User: The target is the Escherichia coli glycosyltransferase 2-like prokaryotic type domain-containing protein.

Target sequence: MLTIITPVHCTSRNDYLYQRTKYFIENSYIDSKIERIIVDFGSLDSIMEEFKTLSKNKGIEFYSLGLKGESFSIGLCRNYGVTKAKKEFITFQDVDLYAPQSIYKSILLRLSSSKEYNYIESVPCLYLSEDYTEEYKKKESWDDAHNDAYQNYQLKNTQVSRCMLLLRQ

Starting minibinder: GRRYRNWLIFEHDDNLLVAVIDLEDNELLVAEITSEQAEAIERDGDFDSVDFDPSGIEEDEDGRQRVRI

This is the structural model for those sequences.
Amino acid sequence: MLTIITPVHCTSRNDYLYQRTKYFIENSYIDSKIERIIVDFGSLDSIMEEFKTLSKNKGIEFYSLGLKGESFSIGLCRNYGVTKAKKEFITFQDVDLYAPQSIYKSILLRLSSSKEYNYIESVPCLYLSEDYTEEYKKKESWDDAHNDAYQNYQLKNTQVSRCMLLLRQ
Amino acid sequence: GRRYRNWLIFEHDDNLLVAVIDLEDNELLVAEITSEQAEAIERDGDFDSVDFDPSGIEEDEDGRQRVRI
Repeated sequence: MLTIITPVHCTSRNDYLYQRTKYFIENSYIDSKIERIIVDFGSLDSIMEEFKTLSKNKGIEFYSLGLKGESFSIGLCRNYGVTKAKKEFITFQDVDLYAPQSIYKSILLRLSSSKEYNYIESVPCLYLSEDYTEEYKKKESWDDAHNDAYQNYQLKNTQVSRCMLLLRQ
Repeated sequence: GRRYRNWLIFEHDDNLLVAVIDLEDNELLVAEITSEQAEAIERDGDFDSVDFDPSGIEEDEDGRQRVRI
């Protein structure tokens, strides 16, 4: 039903993006109606191989553009991912966007009941402070952590924002 | 800070479009753009010449927004 495309580019294990990308892959929600595609721009070879292996273990499709030394282009990664997408609907999720399974289930339910439209749409999301992100990771349930952050976002110095969803015709 | 984030430039019915999140108004904005405008967005994140019209935004009860294209 839905393809989720995620660009990645990590040139050093000392880069904070290394841990975020690893965490994203390891904690991705997996569902039979969701196709996940990671497009690596030009990560360091040993990091790229690690992400490829982690992706394979989760059933996530992995492609590498091999564009080392080039300026990271999210657009090139997204465009490539679209050419590989097999599901009717396409969305984009960056490695720093976390969502509990209830969010994905809600999206899938809405898409399954939709008549065909030519729409582009977005969903609400929260930008968490660094301190609250660490507390979020300690929660036993991501659904509970998401509900806590959503109800308390003003007190937690979070910012409401949106993600984009593209309909494929 | 930057007002416009998470943009996507795409073709639909032979038109070049941009979709973007306006962080100040927390809105999904969509506009037709020229190739020159697309280059400015890709190179510099420059939306100054883009004429967005928010009147087409539809919102559901969960706060999701959509724009017909």

All structures and binding outcomes here are computed predictions, not laboratory measurements.

Would mutating the binder's Phe10 to Leu strengthen its predicted grip?

Advisor: No, predicted binding stays roughly where it was. Phe10, on the first strand, rests against the target's Ile120 and Leu166. The smaller Leu keeps only Ile120, which binder Val30 now also meets, perhaps offsetting the loss. The starting design remains the running best.

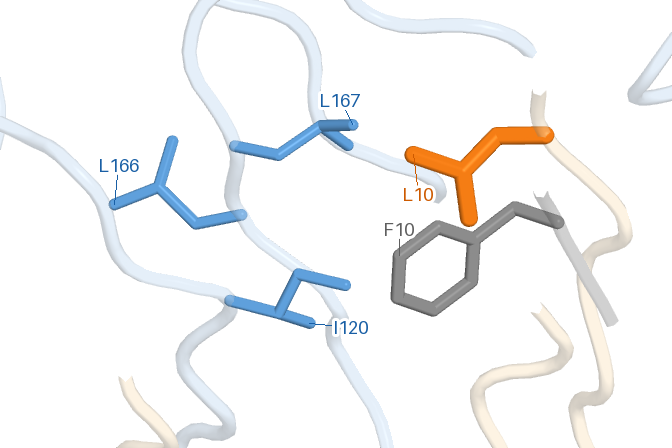
Phe10 to Leu near target Ile120, Leu166 and Leu167, with the old side chain gray, the new one orange and target residues blue. Throughout, dashed lines are the polar contacts of just the one model drawn; the discussion ignores those that don't recur across predictions.

User: Is predicted binding gained or reduced with Trp7 to Arg?

Advisor: Neither; it is about unchanged, so Trp7 stays. This binder loop residue hydrogen-bonds to the target's Arg78 through its backbone, and Arg does the same, which may explain why so different a side chain is tolerated.

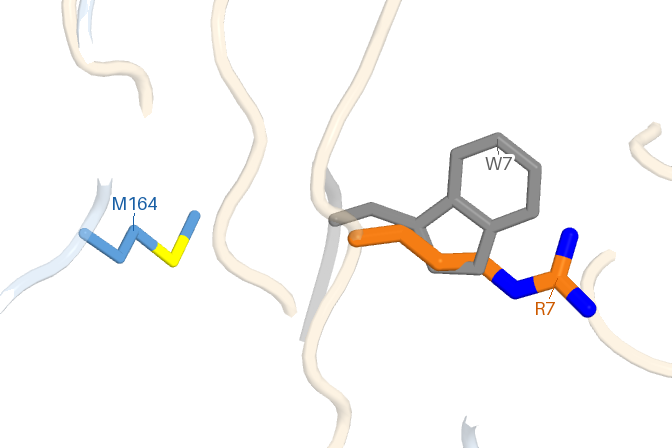
Trp7 to Arg, shown with target Met164.

User: Would the Val67 to Trp candidate bind better or worse than the running best?

Advisor: Worse, by prediction. Val67, on the binder's fifth strand, pairs backbone to backbone with the target's Ile120. With Trp, the binder has no reliable placement. The bulky ring may obstruct that pairing, and Val67 is retained.

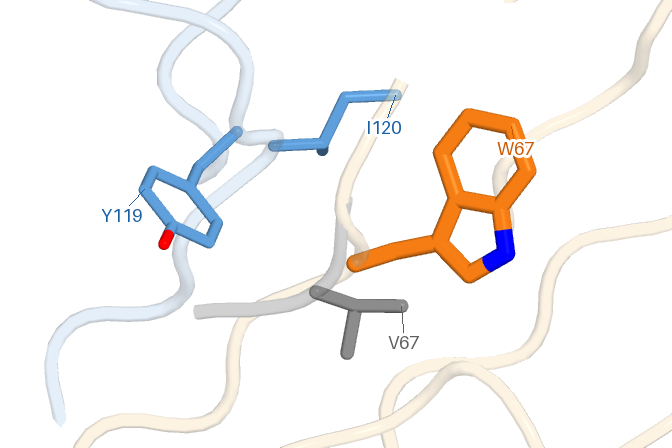
Val67 to Trp beside target Tyr119 and Ile120.

User: Would Gln65 to Trp strengthen how the binder grips the target?

Advisor: No, it weakens the predicted grip and is dropped. Gln65, on the same strand, pairs with the backbone of target Ser122 and lies against Arg162. The Trp complex is too uncertain to read contacts from, though crowding is again plausible.

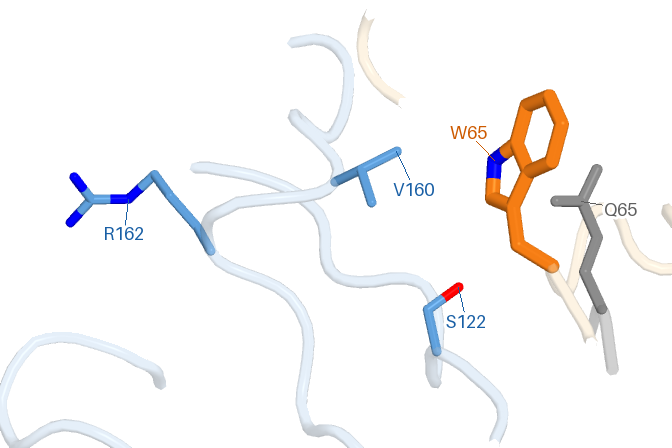
Gln65 to Trp among target Ser122, Val160 and Arg162.

User: Is binding gained or reduced with Ile69 to Phe?

Advisor: Gained, in the prediction, and this becomes the running best. The binder's last residue keeps its backbone bond to target Asn118 and its packing against Asn118, Tyr119 and Ile120, while the larger ring also reaches the hydrophobic Leu166. Binder Arg66 gains salt bridges to the target's Glu116 and Glu121, although it approaches the like-charged Arg110. Both the packing and the bridges may contribute.

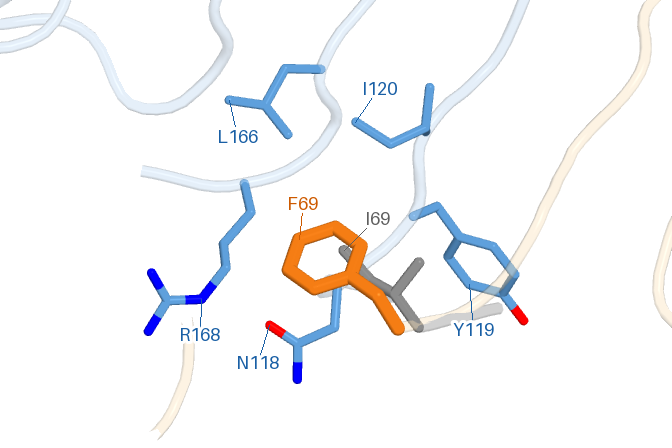
Ile69 to Phe with target Asn118, Tyr119, Ile120, Leu166 and Arg168.

User: Would Val20 to Tyr bind better or worse than the running best?

Advisor: It is predicted to bind worse, so Val20 stays. This second-strand residue only grazes target Met164, and Tyr finds no lasting contact. Binder Arg64 loses its packing on target Val123, while binder Ile9 gains a backbone bond to Asn79. These mixed changes do not clearly explain the decline.

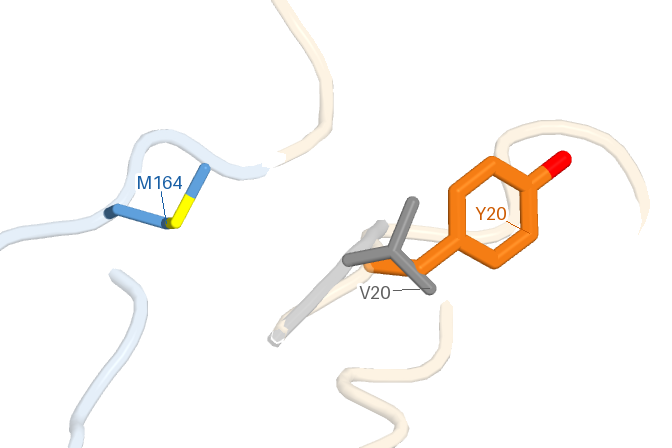
Val20 to Tyr near target Met164.

User: Would Arg5 to Val tighten the binder's hold?

Advisor: No, computed binding stays about level. In the running best, this loop position has no consistent contact with the target, and Val makes none either. The mutation is not kept.

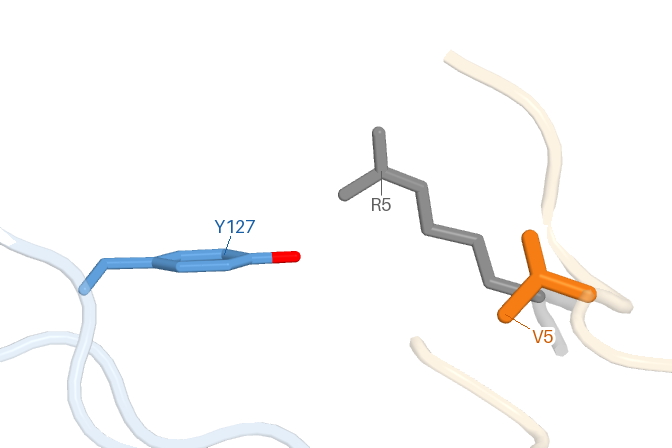
Arg5 to Val, shown with target Tyr127.

User: Is binding gained or reduced with Gln65 to Asn?

Advisor: Reduced, according to the prediction. Asn keeps the amide but is one carbon shorter, and the binder no longer settles convincingly on the target. Since Trp also fares worse, Gln may have the length and shape to lie against target Arg162 while its backbone pairs with Ser122. Gln65 stays.

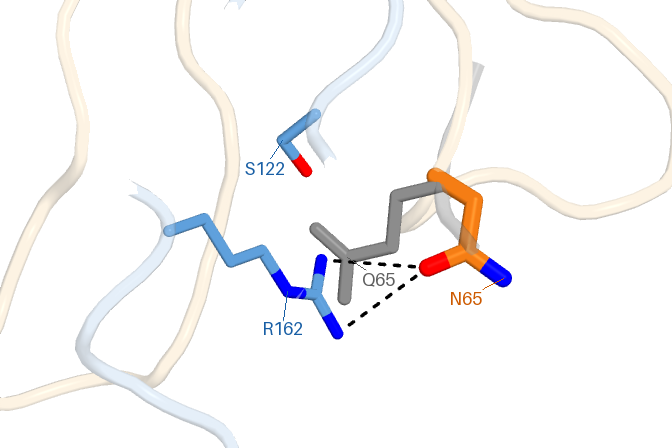
Gln65 to Asn beside target Ser122 and Arg162.

User: Would a candidate with both Arg64 to Asp and Gln65 to Asp bind better or worse?

Advisor: Far worse than the running best, as modelled, and neither is kept. Binder Arg64 touches the target's Val123 and positive Arg110, so an acid there might seem attractive. But the pair also replaces Gln65 at the Ser122 pairing, and no trustworthy pose emerges. Losing Gln65 could account for much of this; the effect of Asp64 cannot be separated.

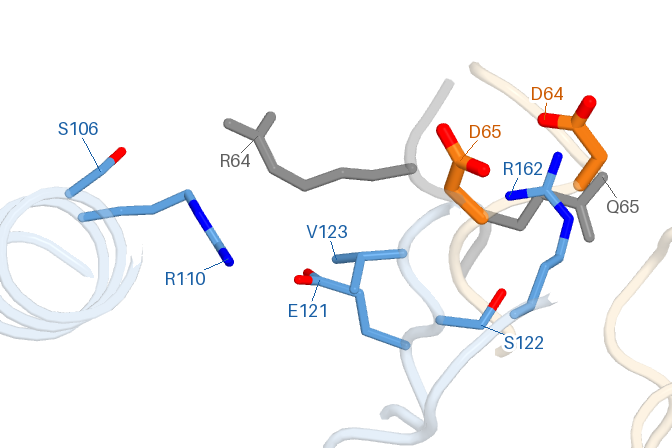
Arg64 to Asp and Gln65 to Asp, laid onto the earlier design's pose, near target Arg110, Glu121, Ser122, Val123 and Arg162.

User: Would Asn26 to Tyr strengthen the grip?

Advisor: No, the expected grip is much the same, and Asn26 stays. On the third strand, it hydrogen-bonds to target Arg162 through both backbone and side chain. Tyr trades those bonds for packing against Ser161. Binder Leu8 and Ile9 gain contact with target Asn79, while binder Ala19 loses Ile120, so gains and losses may cancel.

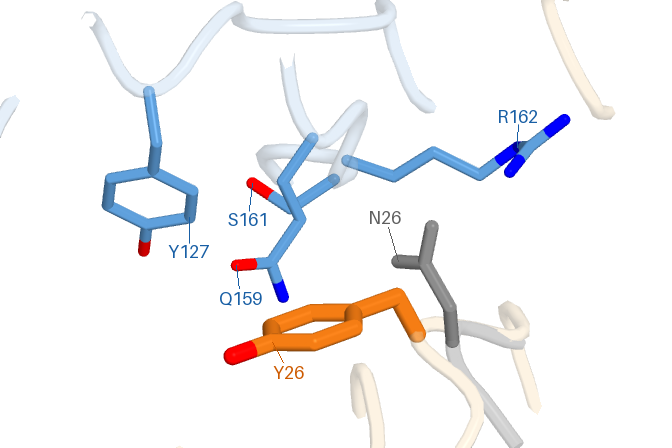
Asn26 to Tyr, with the old binder laid onto the new pose, near target Tyr127, Gln159, Ser161 and Arg162.

User: Is binding gained or reduced with Leu8 to Val?

Advisor: Predicted binding is gained, and Val8 joins Phe69 in the running best. This first-strand residue keeps its contact with target Phe92 and adds Arg78. Nearby, binder Asn6 and Ile9 gain backbone bonds to the target's Arg78 and Asn79, and binder Trp7 meets Leu76. Val is shorter and favors strands, which may let this stretch sit closer.

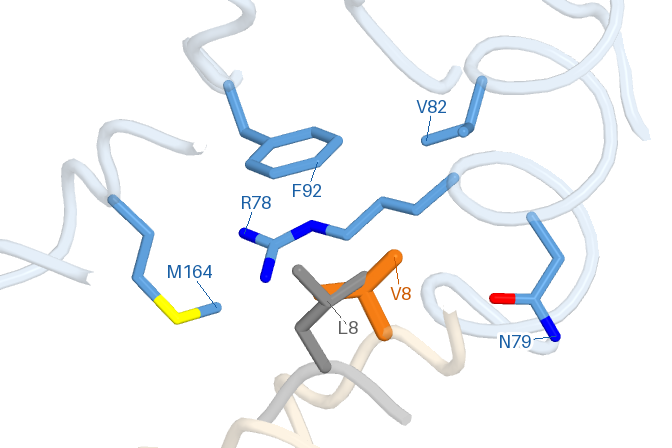
Leu8 to Val among target Arg78, Asn79, Val82, Phe92 and Met164.

User: With Val8 in place, would Asn26 to Tyr bind better or worse than the running best?

Advisor: Worse, in this prediction, so it is dropped. Asn26 now only brushes the target's Val160 and Ser161. Tyr lies against Gln159 and Val160 and makes a backbone bond to Arg162. However, binder Arg64 loses a salt bridge to target Glu121, and binder Asn6 bonds to Arg78 by its side chain instead of its backbone. Those shifts may outweigh the local gains. The same mutation can fare differently as the surrounding design changes.

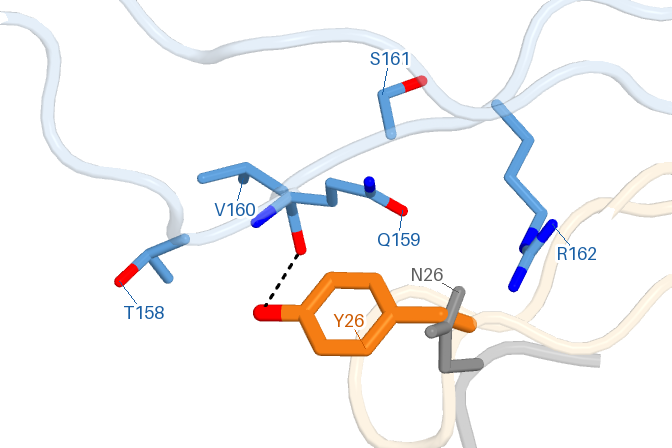
Asn26 to Tyr alongside target Gln159, Val160, Ser161 and Arg162.

User: Would Asn26 to Lys strengthen the binder's hold?

Advisor: Yes, it strengthens predicted binding and is carried forward. Lys turns a glancing contact with target Val160 into steady packing. Binder Ile21 also reaches target Cys163, and binder Gln65 adds a backbone bond to Ser122. A slender, flexible chain may fit this target loop with less disturbance than a Tyr ring; no new salt bridge appears.

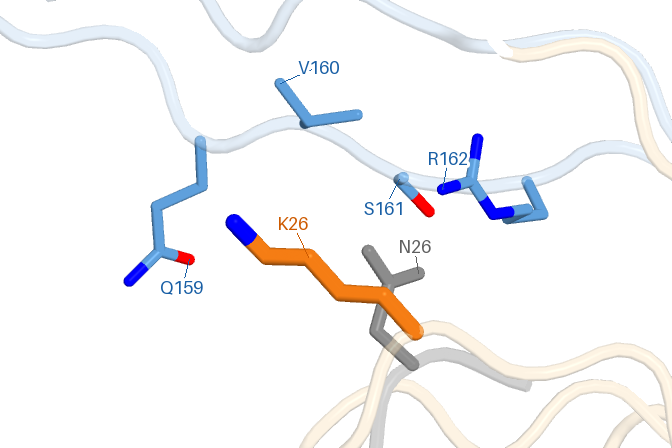
Asn26 to Lys alongside target Gln159, Val160, Ser161 and Arg162.

User: Is binding gained or reduced by reverting Phe69 to Ile?

Advisor: Neither; it is computed to be about the same. Ile keeps the backbone bond to target Asn118 and touches Asn118 and Ile120, but leaves Tyr119, which binder Arg68 picks up. Binder Arg66 loses both its bridge to target Glu116 and its unfavorable closeness to Arg110. Phe69 stays, though its advantage seems to depend on context.

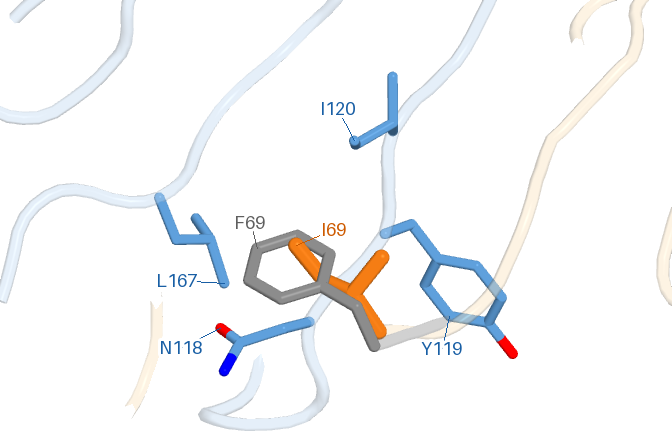
Phe69 to Ile with target Asn118, Tyr119, Ile120 and Leu167.

User: Would Arg5 to Asp together with Leu23 to Lys bind better or worse?

Advisor: Better, by prediction, and both enter the running best. The two sit in binder loops. Arg5 skims the target's Phe72, Ile74 and Gly75, and Asp skims only the last two. Leu23 lightly touches target Ser161 and Arg162, whereas Lys has no stable partner. The contacts do not explain the gain, and neither mutation can be credited alone.

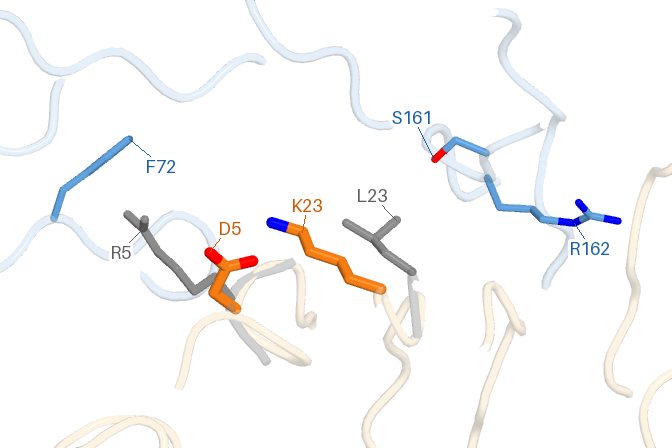
Arg5 to Asp and Leu23 to Lys, shown with target Phe72, Ser161 and Arg162.

User: Would His12 to Asn with Val30 to Leu strengthen the grip?

Advisor: No, the pair weakens the modelled grip and is dropped. His12, on the first strand, rests on target Asn118, which the smaller Asn hardly reaches. On the third strand, Val30 and its replacement both just graze target Ile120. Binder Leu28 loses Ser122, while binder Arg64 gains Pro124. Lost packing may be responsible, but neither mutation is isolated.

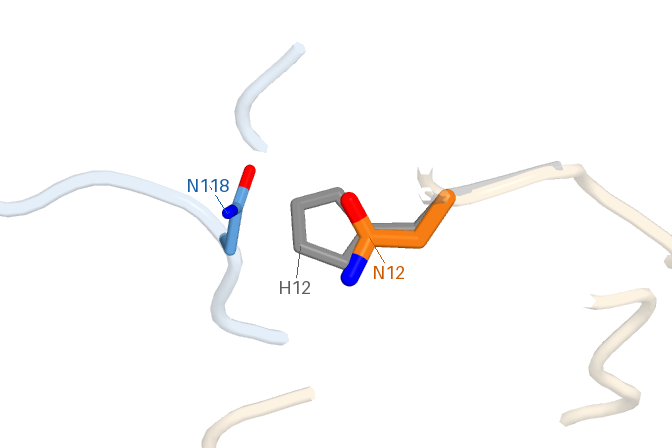
His12 to Asn beside target Asn118.

User: Which design is best overall?

Advisor: The one carrying Arg5 to Asp, Leu8 to Val, Leu23 to Lys, Asn26 to Lys and Ile69 to Phe. It is predicted to bind far better than the start, with a confidently modelled interface.

Final sequence: GRRYDNWVIFEHDDNLLVAVIDKEDKELLVAEITSEQAEAIERDGDFDSVDFDPSGIEEDEDGRQRVRF

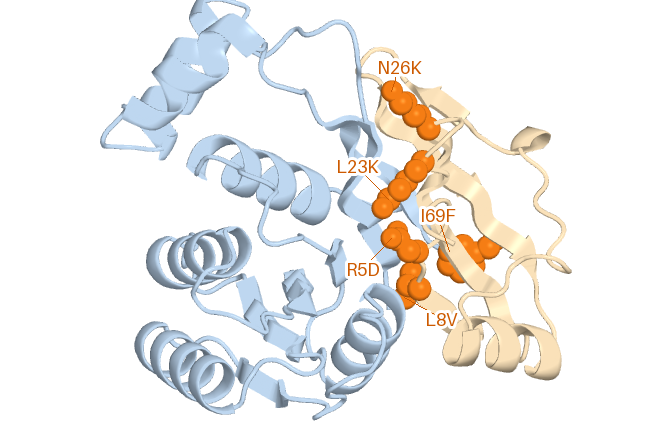
The whole final complex, with the target pale blue, the binder pale orange and side chains that differ from the start as orange spheres.

User: What does this target want from a binder?

Advisor: The predictions favor backbone pairing of binder Gln65, Val67 and Phe69 with the target's Ser122, Ile120 and Asn118. Hydrophobic binder residues Phe10, Ala19, Leu28 and Phe69 gather around Ile120, with Leu tolerated at 10 and, in a later design, Ile at 69. Salt bridges join binder Arg66 to target Glu116 and Glu121, Arg68 to target Glu116, and Glu59 to target Arg162.

They also favor a compact Val at binder position 8 against target Phe92, with neighboring backbone bonds to Arg78 and Asn79, and Lys over Asn or Tyr at binder position 26. Asp5 and Lys23 are supported only as a pair.

In the binder, the predictions argue against Trp at 67, Tyr at 20, Tyr at 26 once Val8 is present, and Asn12 combined with Leu30. Above all, they favor keeping Gln65, since every candidate that replaces it loses a dependable pose.